Nanobody designs against a Gemmatimonadota acyl-CoA thioesterase

The target, an acyl-CoA thioesterase from a Gemmatimonadota bacterium: MGVAYHTHYLVWCEVARTDHMRRRGVTYRELEGQGLRLAVVEASVRYRQPARYDDLLSVRCWVREVASRRVVFGYAIDRPADGTLLATAQTALIALDGGHHMSSIPDVVRSRLGAVPDPVRL

The starting nanobody, numbered sequentially along its chain: QVQLVESVGGLVQPGDSLRLSCAASGPIFSNFAAAWFRQVPGKEREFVSHINYDGSTYYADSVEGRFTISRDSAKRTVYLQMNTLAPEDTAAYYCAAARFFAISSPEDWVRISWGQGTLVTVSS

Here is the predicted structure of the unmutated complex.
Amino acid sequence: MGVAYHTHYLVWCEVARTDHMRRRGVTYRELEGQGLRLAVVEASVRYRQPARYDDLLSVRCWVREVASRRVVFGYAIDRPADGTLLATAQTALIALDGGHHMSSIPDVVRSRLGAVPDPVRL
Amino acid sequence: QVQLVESVGGLVQPGDSLRLSCAASGPIFSNFAAAWFRQVPGKEREFVSHINYDGSTYYADSVEGRFTISRDSAKRTVYLQMNTLAPEDTAAYYCAAARFFAISSPEDWVRISWGQGTLVTVSS
């Protein structure tokens, strides 16, 4: 029986996060131009159900919290064919300056990332 | 449905180069995010490289400096240039692509499709 837990989920979470931010006017390229980088400092995945590698997957992404120096994203990985929740995930990011010191996220950026209640239990 | 068609792989010798391609068809943006994974029989499928919608690229430590991912948006095709191949690179290589969906909620989501895989063998 081929039960597979996908280490690649975090790859797709990163893709979904980048798209989420881009749609809200926040890009890594623009942040880098201001001397800032967002760095992942925590990541977790909770596997709920097994999946096959060839399953069609959907990844949802939302903002869980936004603070002056920290943003937390939530993710749900689903199999749309039957609606099964396969996994949930979370990433926490901080802003770093060119000296690798923690920096504040600009107010305009924080205002563009709207935190919402989790649509699923992580 | 998005469909992905990978190029034929091959048998090569250590130190050789090989370029894989993955052509996407169906309802997908021309600047789609894509990735390459590989799988040795009996092991889990492992990450090789990905390219995001904005063109930024990421690599597994084991291939960084030797492999290059790129995209031709006009052809909706993603490539993996594999240089300095070693026997450890022998695997089935799979492309995957993300389709972005516009939604009217605070959530955004993508859908992932996979290719059939192509075998690359580097002789020992």

All structures and outcomes described here were predicted by a model, and none was measured experimentally.

1. The CDR3 replacements S105I and D108H were predicted to weaken binding relative to the starting design, which remained the baseline. Binder Asp108 had formed salt bridges with target Arg23 and Arg24. Histidine kept the backbone hydrogen bond to target Cys61 and hydrogen-bonded to Arg23, but lost both bridges. That loss was a plausible cause, since residue 105 only grazed the target in either form, though the two replacements were not separated.

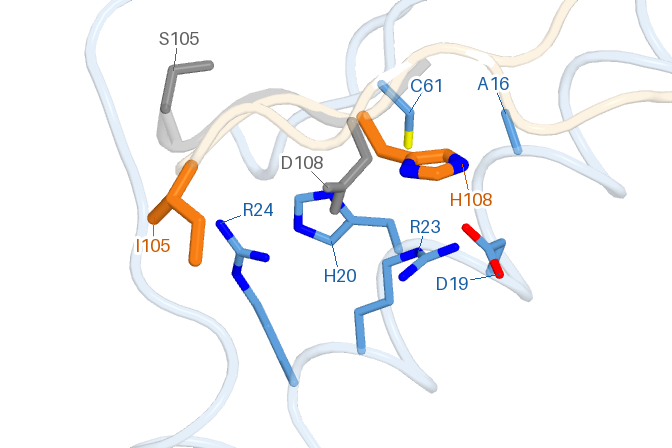
D108H and S105I, with old side chains in gray, new ones in orange, and target residues including His20, Arg23 and Arg24 in blue. Throughout, dashed lines are the polar contacts of just the one model drawn; a bond that most other predictions lack is treated as absent in the text.

2. With D108E alone, the nanobody was predicted to bind more weakly. Glutamate preserved both salt bridges, but gave up the hydrogen bond to target His20 and brought its carboxylate close to target Asp19. In this setting, the longer side chain seemed to place the same charge less comfortably.

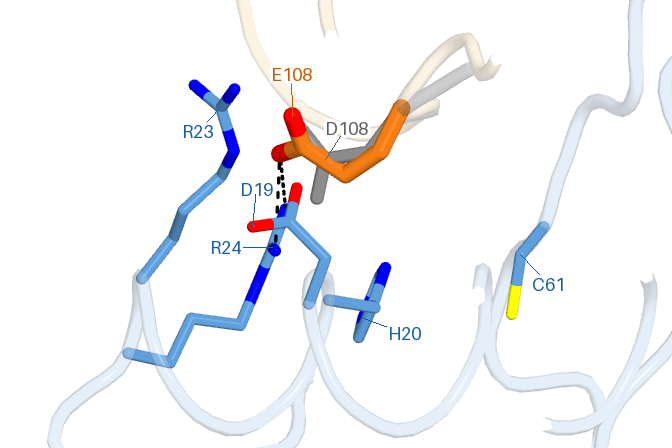
D108E among target Asp19, His20, Arg23 and Arg24.

3. A96R was predicted to impair binding severely. Binder Ala96 had rested against target Trp12, and with arginine there the nanobody could not be placed reliably on the target. Most likely a space suited to a methyl group could not take a long, charged side chain.

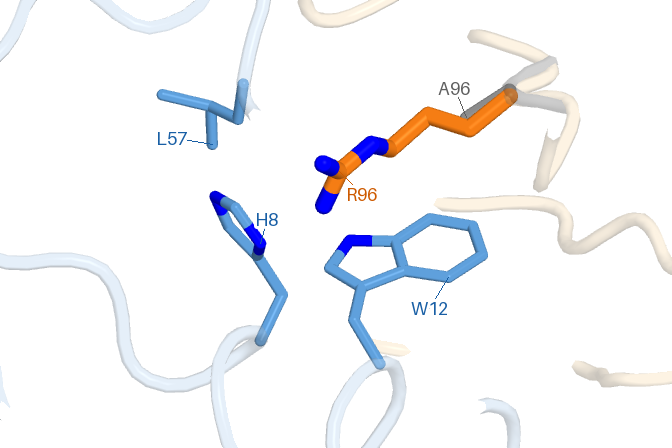
A96R laid onto the baseline pose, with target His8, Trp12 and Leu57.

4. The design combining P106G and R111Q was superior by the score and became the baseline. Binder Pro106 had leaned on target Val116 and made a backbone hydrogen bond to Arg24, whereas glycine only skimmed that surface. Binder Gln111 still lay against target Leu56, without the arginine's contacts to Ser58 and Pro80. Binder Asp108 also lost its bridge to target Arg23 and came close to Asp19. These changes, mostly losses, did not explain the gain.

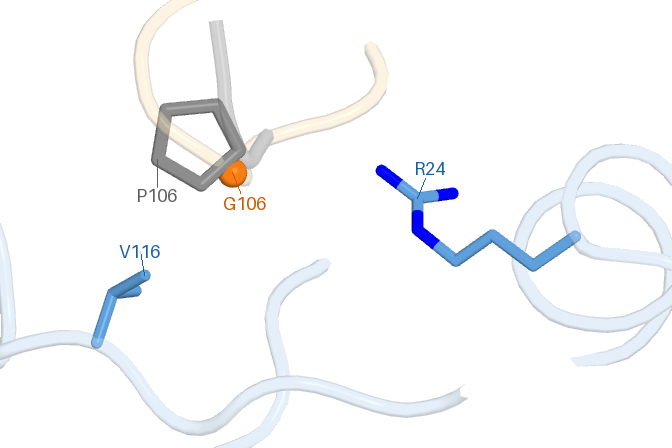
P106G beside target Arg24 and Val116.

5. D54T in CDR2, with I112P in CDR3, was expected to give a much weaker binder, and no dependable pose emerged. Binder Asp54 had scarcely reached target Tyr28, but Ile112 had contacted target Trp12 and Leu57 and shared a backbone hydrogen bond with the latter. Proline has no amide hydrogen for such pairing, which made it the likelier culprit, although this design could not establish that.

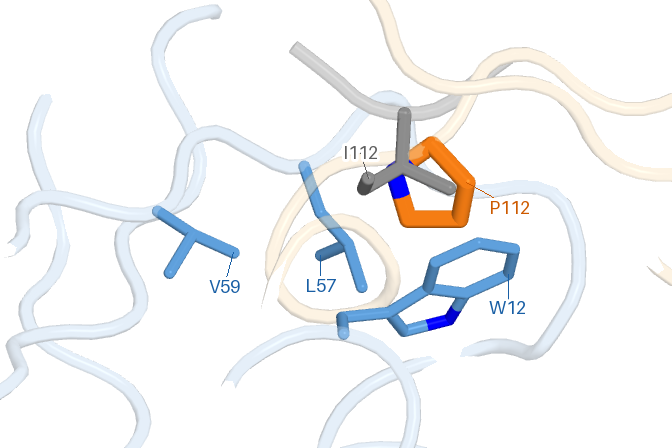
I112P laid onto the baseline pose, with target Trp12, Leu57 and Val59.

6. Together, I103L and G106Q were predicted to weaken binding greatly. Residue 103 lost its faint contact with target Arg23 and Arg24, while Gln106 settled against target Val116. Despite some gains elsewhere, binder Glu107 came off target Pro119 and binder Asp108 off target His20. A side chain at 106 may have disturbed its neighbors, but the leucine could also have contributed.

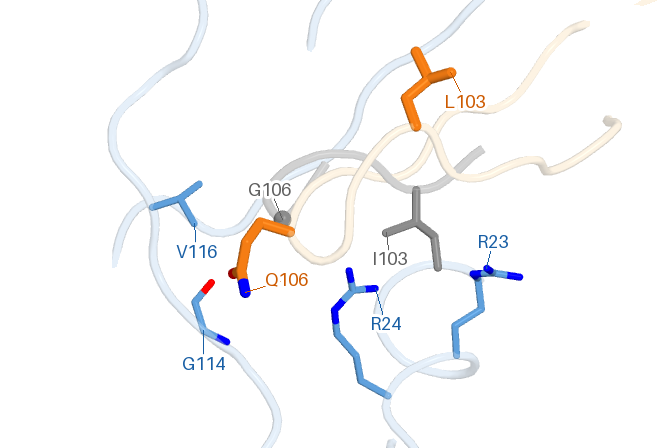
G106Q and I103L near target Arg23, Arg24 and Val116.

7. A design carrying N52T and A98I was inferior by the score. In CDR2, Asn52 had hydrogen-bonded to target Glu14 and Thr18; threonine made no lasting contact, and binder His50 lost its own bond to Glu14. Binder Ile98 reached target Val15 as well as Trp12, but the extra nonpolar contact apparently did not make up for the lost polar network.

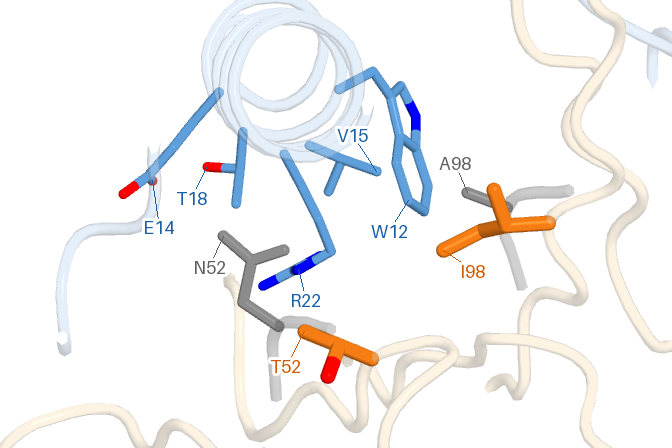
A98I and N52T with target Trp12, Glu14, Val15 and Thr18.

8. D108Y and W109Y left predicted binding about the same, and neither was kept. Binder Tyr108 gave up the salt bridge to target Arg24, but spread across Ala16, Asp19, His20, Arg23 and Cys61 and hydrogen-bonded to Asp19, previously a like-charged neighbor. Binder Tyr109 lay on target Arg60 as tryptophan had. Broader contact and a new hydrogen bond may have offset the missing charge.

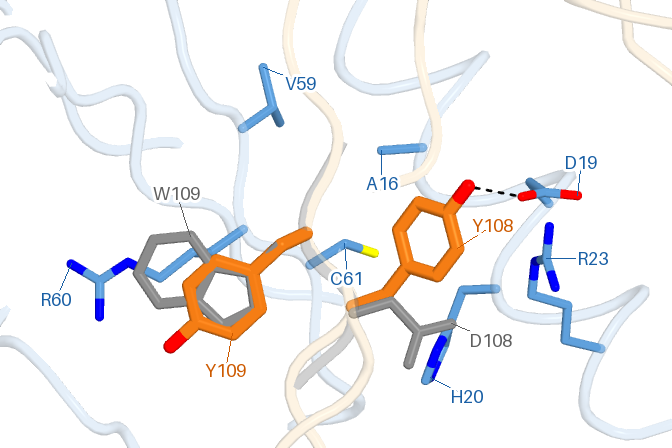
D108Y and W109Y with target Asp19, His20, Arg23, Arg60 and Cys61.

9. With A98D and S105A, the design was predicted to bind far more weakly. Binder Ala98 had touched target Trp12, whereas aspartate paired with target Arg23 in a shifted pose that lost CDR2 hydrogen bonds to target Glu14 and Thr18. Residue 105 lost only a marginal contact. A carboxylate was probably unwelcome beside the indole ring, and the new salt bridge did not rescue the design.

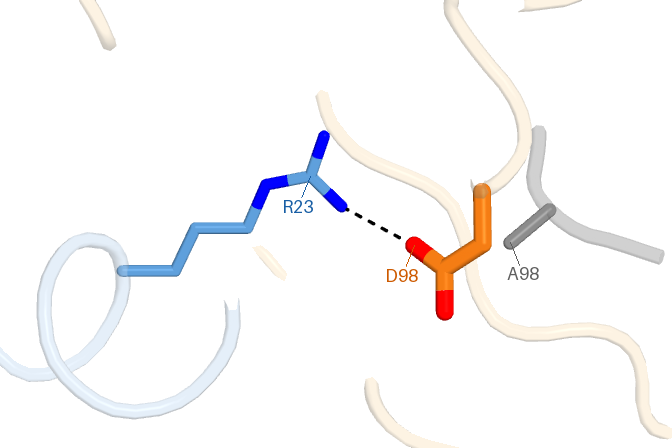
A98D and target Arg23, with the previous binder laid onto the new pose.

10. F101L and E107I were predicted to strengthen binding, and both entered the baseline. Binder Glu107 had formed a salt bridge with target Arg60 and touched Pro119; isoleucine nestled against Arg60, Trp62 and Pro119. Residue 101 stayed peripheral, while framework Phe37 and Trp114 gained contact with target Trp12. A nonpolar side chain plausibly suited the two rings and the arginine's aliphatic stem, although E107I was not tested alone.

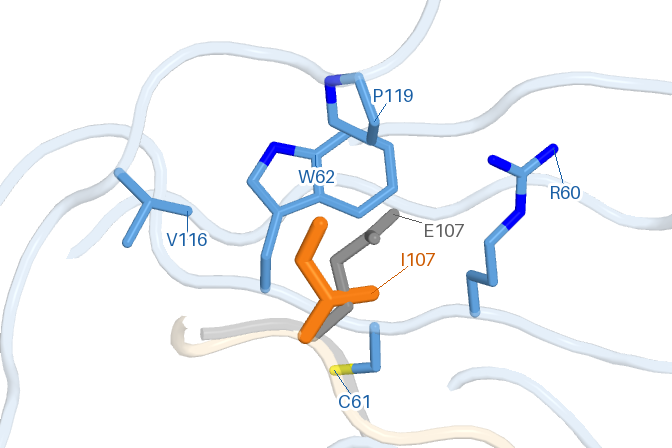
E107I beside target Arg60, Trp62 and Pro119.

11. The pair G106I and I107T was far inferior by the score. Binder Ile106 gained a firmer contact with target Val116, but the smaller, more polar Thr107 hardly reached target Arg60, Trp62 and Pro119. Uncovering that patch, adding bulk at 106, or both could have been responsible.

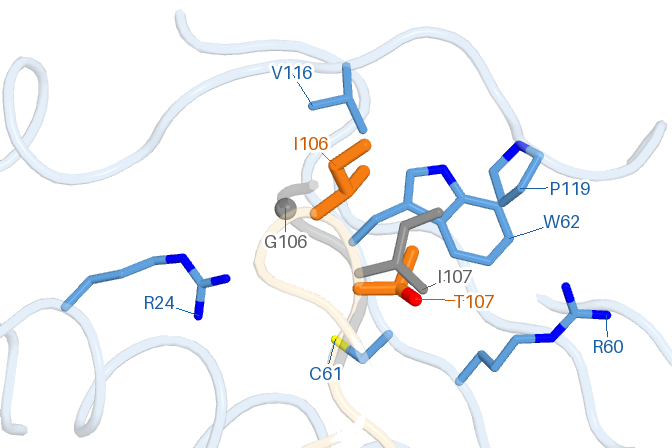
I107T and G106I with target Arg60, Trp62, Val116 and Pro119.

12. On its own, I112P was predicted to impair binding greatly. Proline still touched target Trp12, but lost both the side-chain contact and the backbone hydrogen bond with Leu57. Binder Phe37 and Trp114 came away from Trp12, and Trp114 lost its bond to the backbone of target Tyr53. Proline was thus enough for a large loss, probably by breaking the strand pairing that also positioned the adjoining framework.

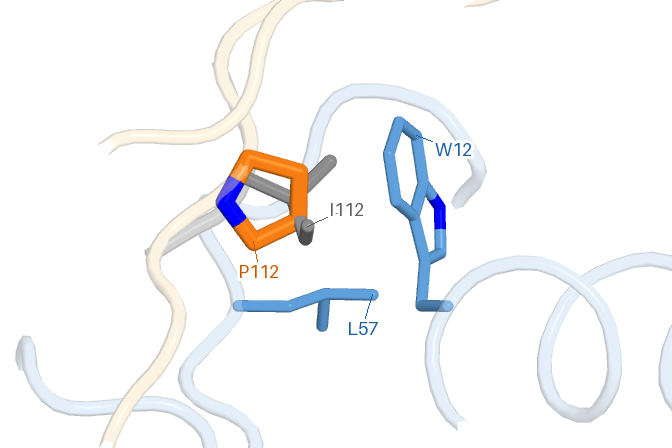
I112P with target Trp12 and Leu57.

13. The D108L design was expected to be a much weaker binder. It had no trustworthy pose, so the leucine's contacts could not be read. Aspartate had hydrogen-bonded to target His20 and paired with Arg24. Since uncharged tyrosine had been tolerated in design 8, the likelier problem was a side chain unable to hydrogen-bond in such polar surroundings.

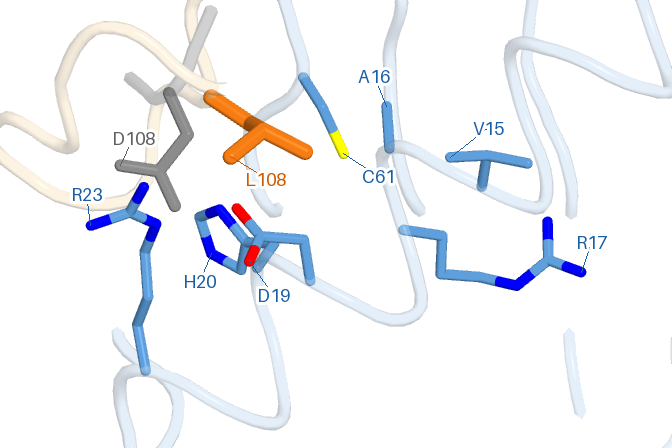
D108L laid onto the baseline pose, with target Asp19, His20, Arg23 and Cys61.

14. D108E, made this time on the newer baseline, left predicted binding essentially unchanged and was not adopted. Glutamate paired with target Arg23 instead of Arg24 and hydrogen-bonded to the backbone of His20. Here the aspartate had already been close to target Asp19, which may explain why the penalty seen in design 2 did not recur.

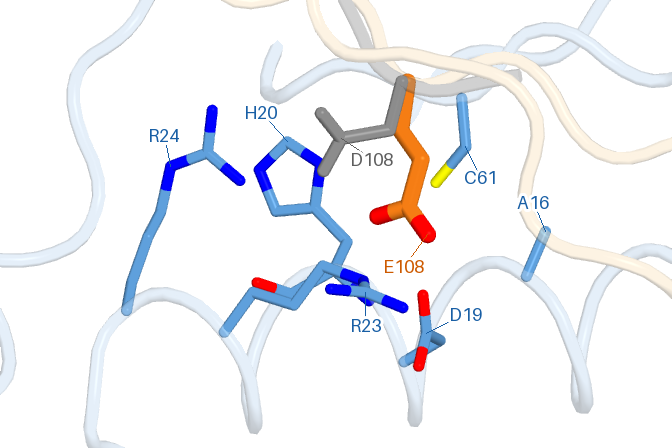
D108E with target Asp19, His20, Arg23 and Arg24.

15. V110I was predicted to improve binding and was carried forward. Like valine, binder Ile110 touched target Ala16 and shared a backbone hydrogen bond with Val59, but it also pressed its side chain against Val59. The extra carbon appeared to fill space between the target's helix and strand while preserving the pairing.

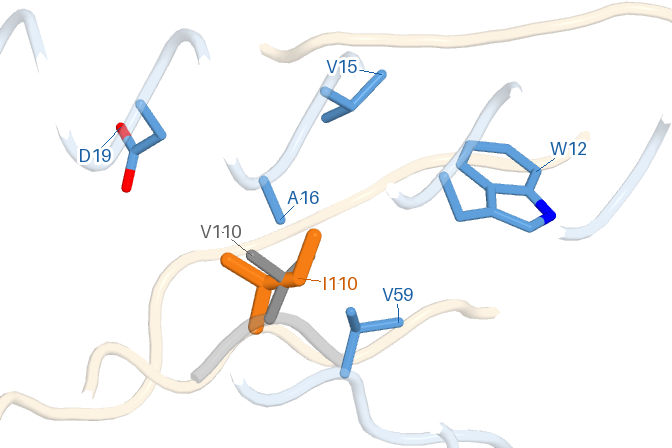
V110I with target Trp12, Ala16 and Val59.

16. With G106F and S113Y, the nanobody was predicted to bind more weakly. Both rings found partners, Phe106 on target Val116 and Tyr113 on target Leu56, yet binder Ile107 lost its contact with target Trp62. As in designs 6 and 11, a larger residue at 106 coincided with poorer contact at 107, though a second replacement again clouded the cause.

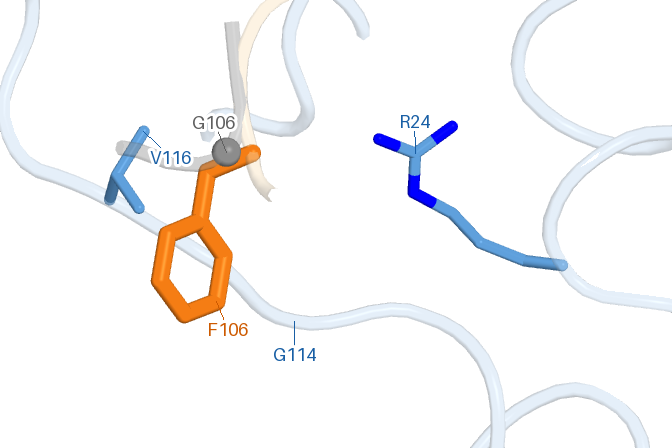
G106F near target Arg24, Gly114 and Val116.

17. S105K with I112V gave a design that was inferior by the score. Lysine, like serine, only brushed target Val116. Binder Val112 kept the contact with target Trp12 and the backbone bond to Leu57, but its shorter side chain no longer rested on that leucine. This suggested that side-chain reach also mattered at 112, although a cost from the lysine could not be excluded.

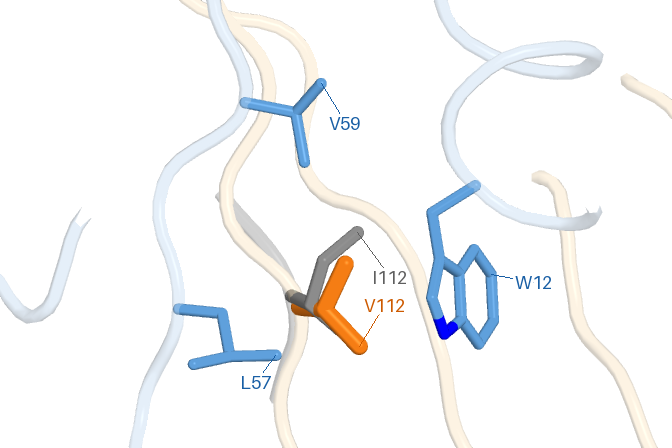
I112V with target Trp12, Leu57 and Val59.

18. I107E and I110V, both returns to starting residues, were predicted to weaken binding sharply. Binder Glu107 regained its salt bridge with target Arg60 but left Trp62, and Val110 lost the side-chain contact with target Val59. Design 15 had already favored isoleucine at 110, and the larger change here suggested that isoleucine at 107 mattered too.

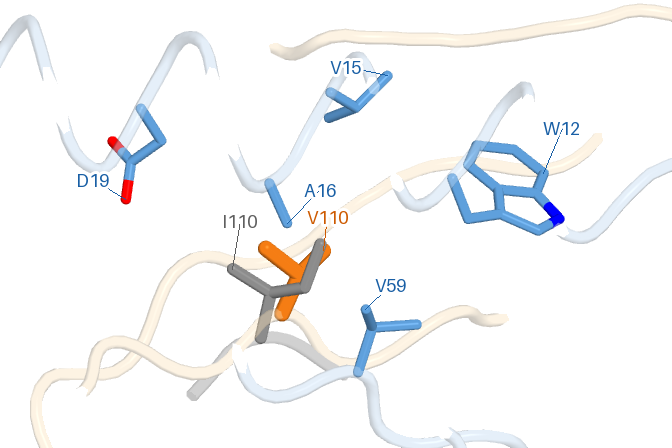
I110V with target Trp12, Ala16 and Val59.

Design 15 was the best overall. It carried F101L, P106G, E107I, V110I and R111Q, all in CDR3, and was predicted to bind far more tightly than the starting nanobody, with a confidently modelled interface.

Its sequence: QVQLVESVGGLVQPGDSLRLSCAASGPIFSNFAAAWFRQVPGKEREFVSHINYDGSTYYADSVEGRFTISRDSAKRTVYLQMNTLAPEDTAAYYCAAARFLAISSGIDWIQISWGQGTLVTVSS

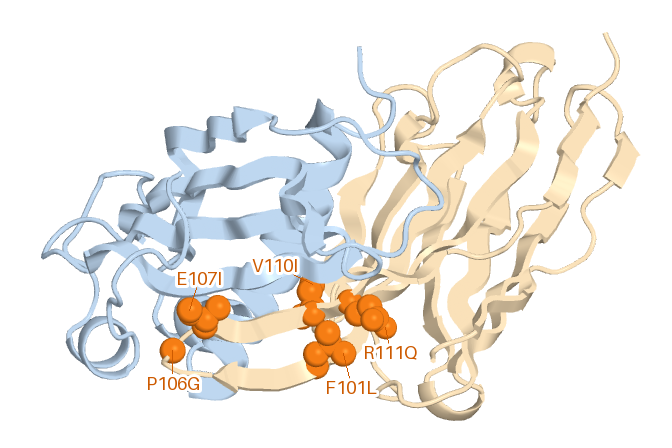
The whole final complex, with the target in pale blue, the binder in pale orange and side chains that differ from the start as orange spheres.

Taken together, the predictions favored a CDR3 that paired with the target's strand, with backbone hydrogen bonds from binder residues 108, 110 and 112 to target Cys61, Val59 and Leu57. Isoleucine was preferred at 110, between target Ala16 and Val59. On less direct evidence, it was also preferred at 112, against target Trp12 and Leu57, and at 107, over target Arg60, Trp62 and Pro119. Position 108 seemed to need a side chain capable of hydrogen bonding, though not every such residue served, and none bettered aspartate. Along the target's helical face, the best design kept small binder residues such as Ala96 at Trp12, and polar His50, Asn52 and Tyr58 bonded to target Glu14 and Thr18.

The predictions disfavored proline at binder position 112, leucine at 108 and charged residues facing target Trp12. Designs with glycine at 106 also fared better than their counterparts with larger residues there, although that position was never varied alone. A new salt bridge or nonpolar contact was no guarantee of stronger predicted binding, particularly when neighboring contacts were lost along the way.